The target was a minor tail protein with the following sequence: MTDQPELEFPFHMQLTEPDYDSAKALKDALELLRKDGWGRGKFHDESTGKRDSLGALGAPFGTTRPEAVDYLAYAVRMRDGAPPIPASMDPQRVVINWNDGFRRKFSEVESVFKAAIRYAEGKGVSVRPGR

Its binding site combined a helix bearing acidic and aromatic side chains with neighbouring loops and an extended segment near the N terminus. The starting design was an 89-residue helical minibinder: SREELRELRDEFTEEELRPMMDFLNWMIVRKRIYRRRIDEELRENRYEDDEEEREARRRALERDRRKIERRLDRLERQRREVRELLREA

All structures and binding outcomes described here were computed, and none was measured. Substitutions always refer to the binder, and each variant was built on, and compared with, the best design so far.

The first variant combined R30G, R70L and Q78V. Binder Arg30 in helix 2 and Arg70 in helix 3 had formed salt bridges with target Asp70 and Glu17, respectively, while Gln78 hydrogen-bonded to the target backbone at Gln14 and Leu15. The variant's predicted affinity decreased sharply. No reliable binding mode emerged, plausibly because several polar anchors were removed together.

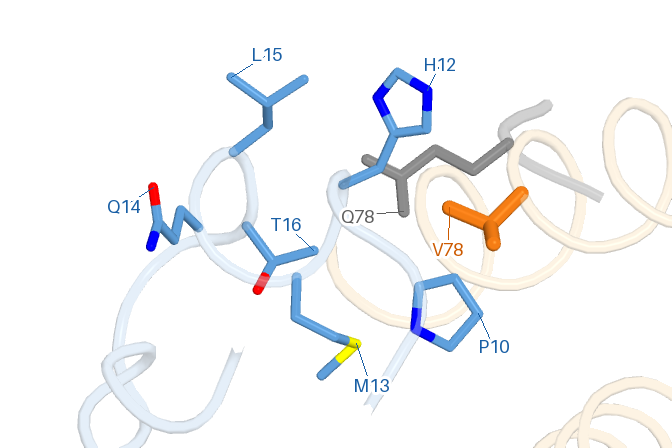
Q78V near target Gln14 and Leu15, with the old side chain gray, the new one orange and target residues blue. Each close-up shows one of several predicted models, with close polar atoms joined by dashes; a bond that most other predictions lack is treated as absent in the text.

F23Y, W26I and M27F altered the hydrophobic face of helix 2, where Phe23 had contacted target Tyr74 and Tyr119, Trp26 target Tyr74, Ile85 and Pro91, and Met27 target Tyr71. Per the model, this set probably lowered affinity greatly. The binder could not be placed with confidence, leaving individual effects unresolved.

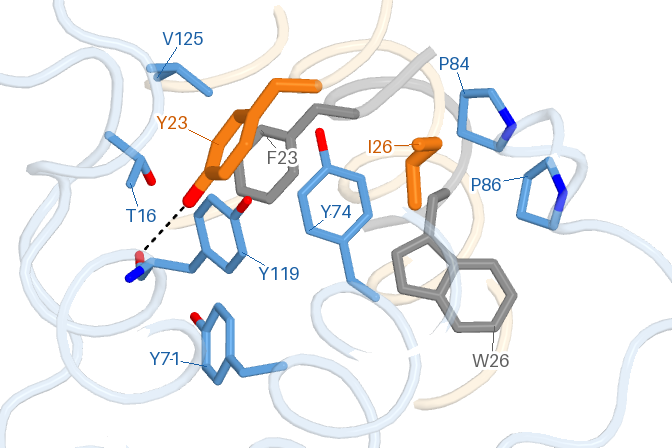
F23Y and W26I beside target Tyr74, Pro86 and Tyr119.

M27F was next paired with V29G, replacing side chains that lay against target Tyr71 and Ala87, respectively. The modelled interaction gained strength over the starting design, and both substitutions were kept. Phe27 reached target Asp70, Tyr71 and Tyr74, whereas Gly29 only grazed Ala87. Broader aromatic packing was the likely benefit, although neither substitution was tested alone.

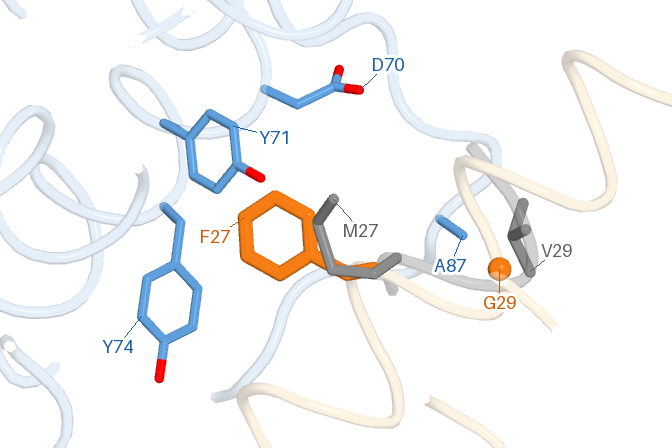
M27F and V29G with target Asp70, Tyr71, Tyr74 and Ala87.

T13D, R30T and V82I changed two marginal contacts and the arginine that engaged target Asp70, Ala87 and Pro91. This variant was a weaker predicted binder than the best design so far. The binder shifted, and Thr30 hydrogen-bonded to Asp70, but a short, neutral side chain presumably could not replace arginine's charge and reach.

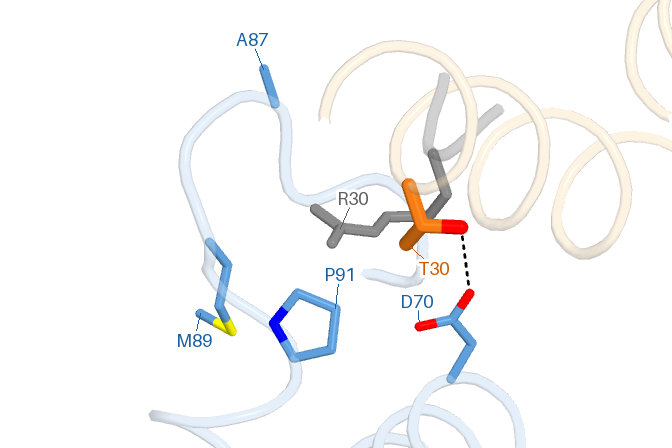
R30T among target Asp70, Ala87 and Pro91.

F27Y, R30I and I33F replaced the ring beside target Tyr71, the arginine paired with target Asp70 and an isoleucine touching target Ala87. Computed affinity fell steeply. No credible complex was obtained, again consistent with a need for Arg30, though the other substitutions may have contributed.

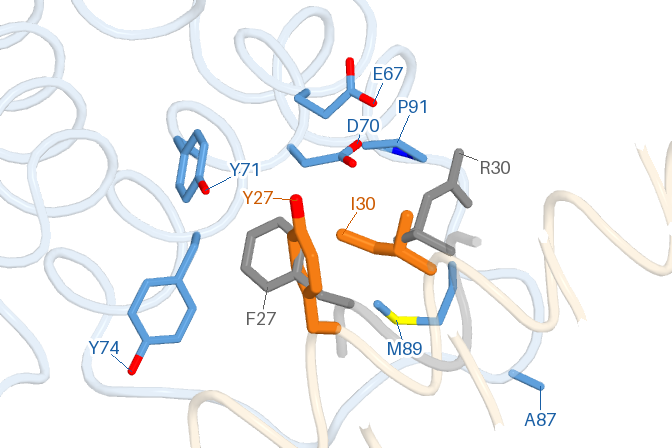
R30I and F27Y near target Asp70, Tyr71 and Tyr74.

In the M20A, R74K and E81Q variant, the original Met20 and Glu81 had only brushed the target around Met13, while Arg74 rested on target Glu17. According to the model, affinity was probably unaltered, and the set was not adopted. Lys74 preserved the Glu17 contact and the positive charge, and the peripheral contacts that disappeared apparently mattered little.

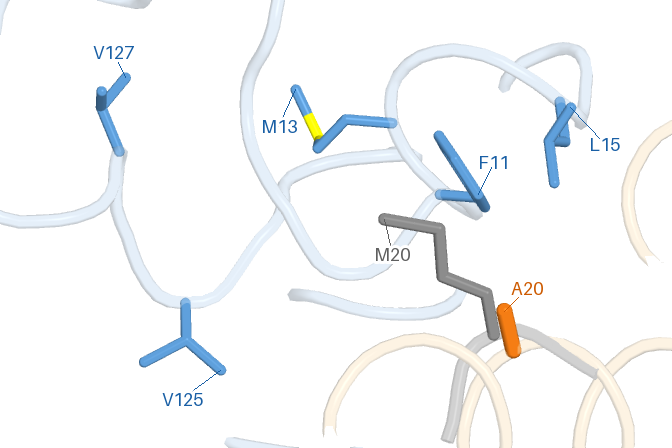
M20A near target Met13, Leu15 and Val125.

F23T, Y34R and V82L followed. Phe23 had lain against target Thr16, Tyr74 and Tyr119, Tyr34 had hydrogen-bonded to target Asp70 and the Pro66 backbone, and Val82 had skimmed target Met13. The predicted interaction lost strength. Thr23 hydrogen-bonded to target Tyr74 and Arg34 paired with target Glu67, but these bonds seemingly did not compensate for the lost rings.

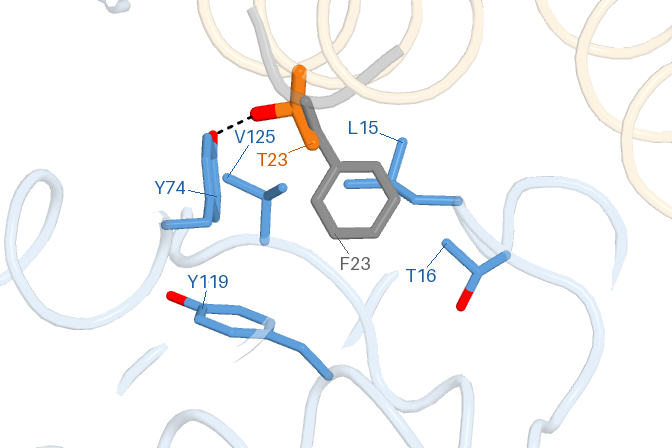
F23T with target Leu15, Tyr74 and Tyr119.

W26I and V82F replaced the tryptophan lying between target Tyr74 and the Ile85–Ala87 loop, and the valine near target Met13. The result was predicted to be a much weaker binder. It had no dependable binding mode, like the earlier W26I variant, suggesting that branched isoleucine was a poor replacement for a flat ring.

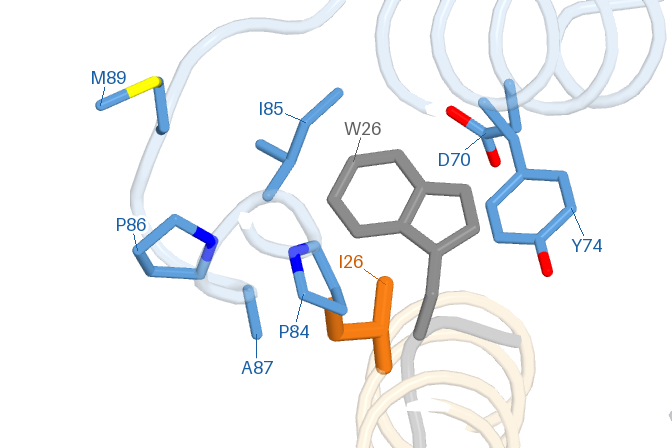
W26I beside target Tyr74, Ile85 and Ala87.

F12Y, P19K and F23A affected Phe12 on target Pro10, Pro19 at the edge of target Tyr74, and Phe23 against target Thr16, Tyr74 and Tyr119. The variant's expected affinity decreased. Tyr12 and Lys19 met target Phe11 and Pro10, respectively, but Ala23 retained only Tyr74, so reduced burial was a plausible cause.

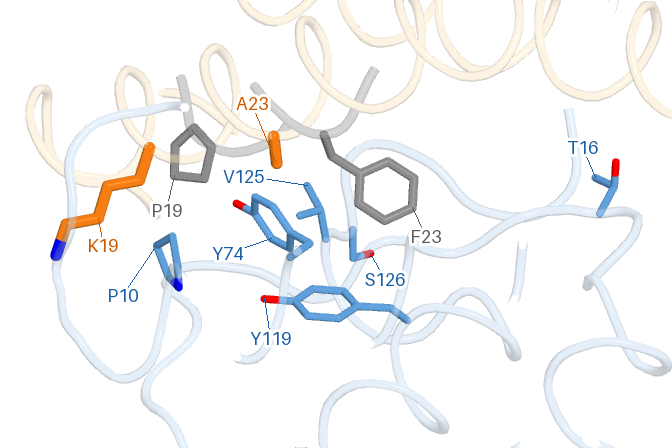
F23A and P19K with target Pro10, Tyr74 and Tyr119.

F27D and L75F exchanged the ring spanning target Asp70, Tyr71 and Tyr74 and a leucine on target Thr16. In the model, the pair probably lowered affinity by a wide margin. Phe75 added a contact with target Glu17, but Asp27 scarcely reached Tyr71. Lost packing and a negative charge near Asp70 may both have hurt.

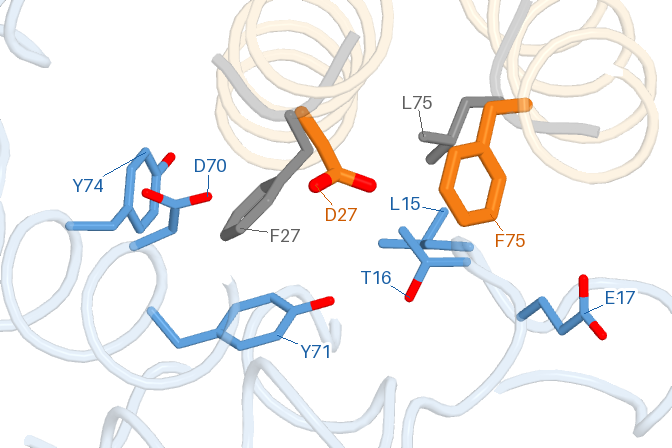
F27D and L75F with target Thr16, Glu17, Asp70 and Tyr71.

M20Y, W26E and R30F changed a peripheral methionine near target Leu15 along with Trp26 and Arg30, which both engaged target Asp70, Ala87 and Pro91. The computed interaction was far weaker than in the best design so far. No trustworthy arrangement was found, perhaps because central packing and a salt bridge were lost at once.

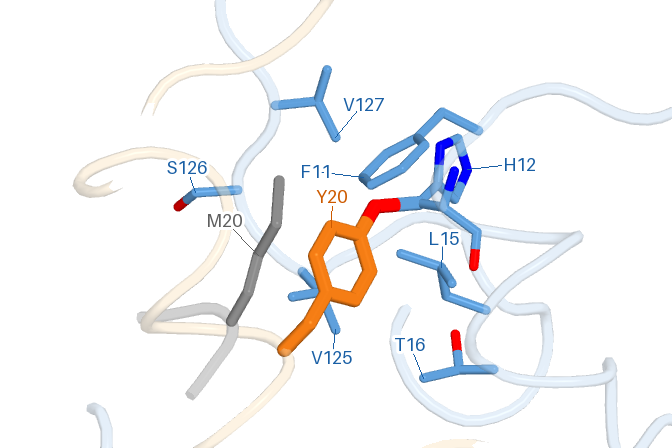
M20Y near target Phe11, Leu15 and Val125.

W26F, K67Y and E81N came next. Trp26 had hydrogen-bonded to the backbone of target Asp70 besides filling the space by target Tyr74, whereas Lys67 and Glu81 had little or no target contact. This variant was a stronger predicted binder and became the best design so far. The binder shifted, with Phe26 still against Tyr74 and the target's Ile85–Ala87 loop, Tyr67 approaching target Arg65, and Arg70 forming a salt bridge with target Glu17. The smaller ring may have allowed better seating, but its effect was not isolated.

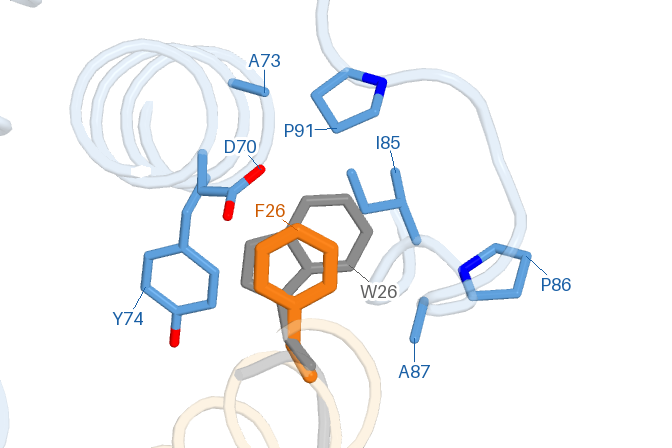
W26F among target Asp70, Tyr74, Ile85 and Ala87.

L8I and L24N replaced leucines that contacted target Pro10 and Leu15, respectively. Predicted affinity decreased. Ile8 met target Phe9, while Asn24 made no lasting contact, suggesting that a polar amide poorly suited the nonpolar surface of Leu15.

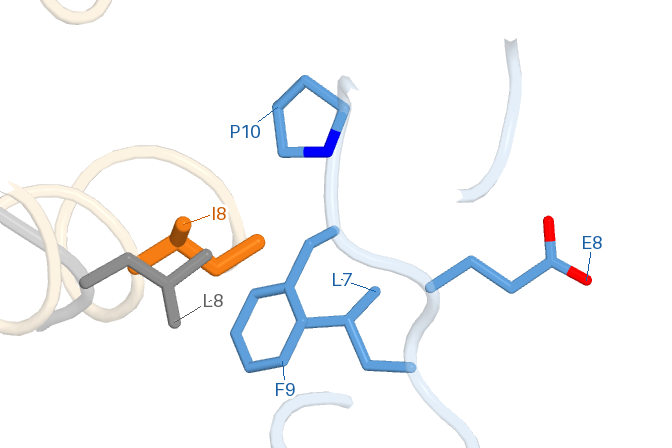
L8I beside target Phe9 and Pro10.

L8I was then combined with D10A and P19F. Leu8 had touched target Pro10, Asp10 had no stable partner, and Pro19 had only grazed target Tyr74 and Val125. Per the model, the set probably boosted affinity, and all three substitutions were carried forward. Phe19 settled against target Tyr74, Met78 and Val125, and binder Asp22 gained a hydrogen bond to Tyr74. Since neither Ile8 nor Ala10 steadily touched the target, filling this hydrophobic patch was the likeliest explanation.

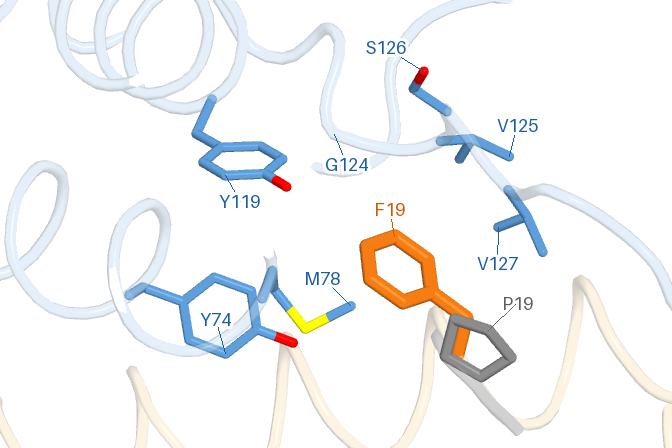
P19F with target Tyr74, Met78 and Val125.

E7A, E11Y and M20L changed two helix 1 glutamates without steady target contacts and Met20, which now rested on target Leu15 and Val125. The modelled interaction lost strength. Leu20 kept both partners and Tyr11 reached target Leu7, but the binder shifted and helix 3 lost contacts with target Phe9, Thr16 and Glu17, possibly explaining the decline.

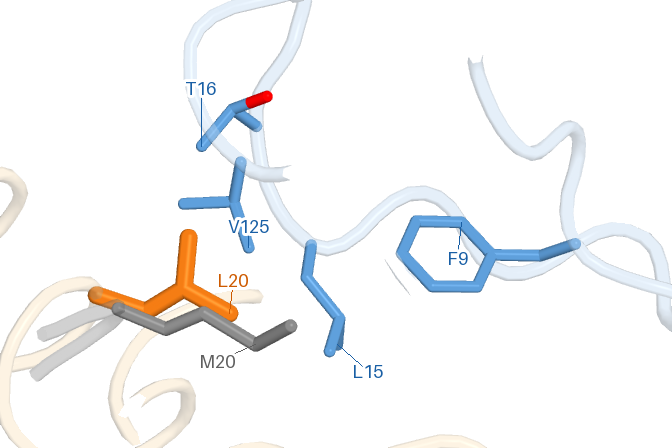
M20L near target Leu15, Thr16 and Val125.

E7A and M20L were also tried with I68L, at a position marginally touching target Glu67. This too was a weaker binder in the prediction. Leu20 retained target Leu15 but lost Val125. Flexible methionine may have fitted better than branched leucine, although E7A accompanied M20L both times and alanine had been tolerated at position 20 in an earlier design.

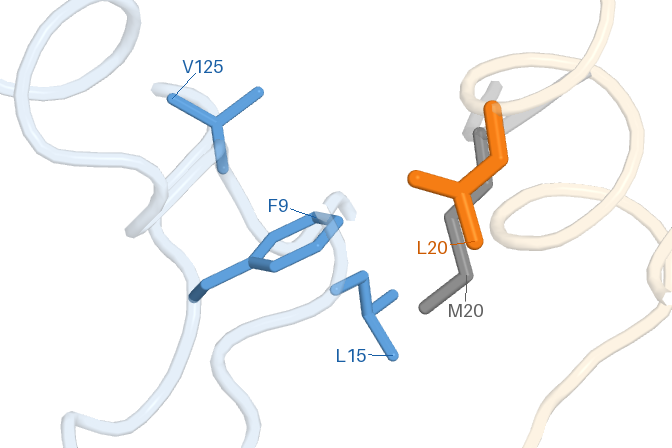
M20L with target Phe9, Leu15 and Val125.

L24N, D64N and R77E replaced the leucine on target Leu15 and two helix 3 residues lacking stable target contacts. Computed affinity decreased. Asn24 hardly reached Leu15, and binder Arg74 lost its salt bridge with target Glu17. The decline of both L24N variants suggested a preference for a hydrophobic residue there.

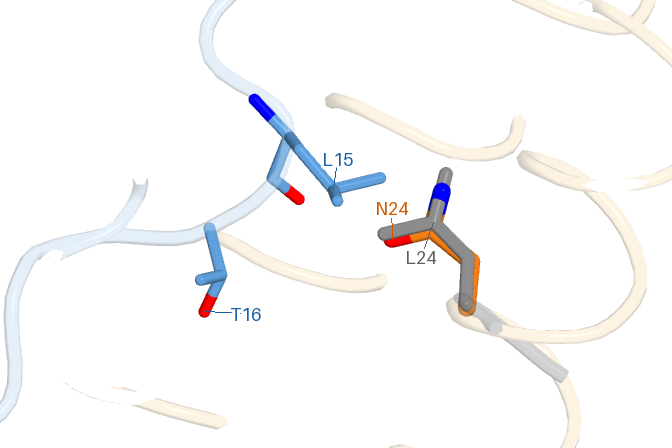
L24N beside target Leu15 and Thr16.

The best design overall carried L8I, D10A, P19F, W26F, M27F, V29G, K67Y and E81N. It had a confidently modelled interface and was predicted to bind far better than the starting design. Its sequence was: SREELREIRAEFTEEELRFMMDFLNFFIGRKRIYRRRIDEELRENRYEDDEEEREARRRALERDRRYIERRLDRLERQRRNVRELLREA

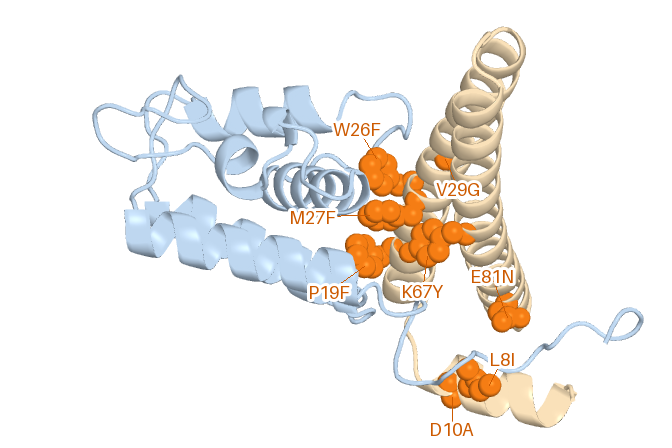
The final complex, with the target pale blue, the binder pale orange and side chains differing from the start shown as orange spheres.

Overall, the predictions favored phenylalanines at binder positions 19, 23, 26 and 27, surrounding target Tyr74, supported by Met20 and Leu24 against target Leu15. Polar anchors bordered this core: binder Arg30 and Tyr34 engaged target Asp70, basic residues at 70, 71 and 74 faced target Glu17, and binder Gln78 bonded to the target backbone. Variants fared worse when they carried small or polar residues at 23, nonaromatic residues at 26, aspartate at 27, asparagine at 24 or any tested replacement of Arg30. Because substitutions were always made in groups, these preferences remained inferences.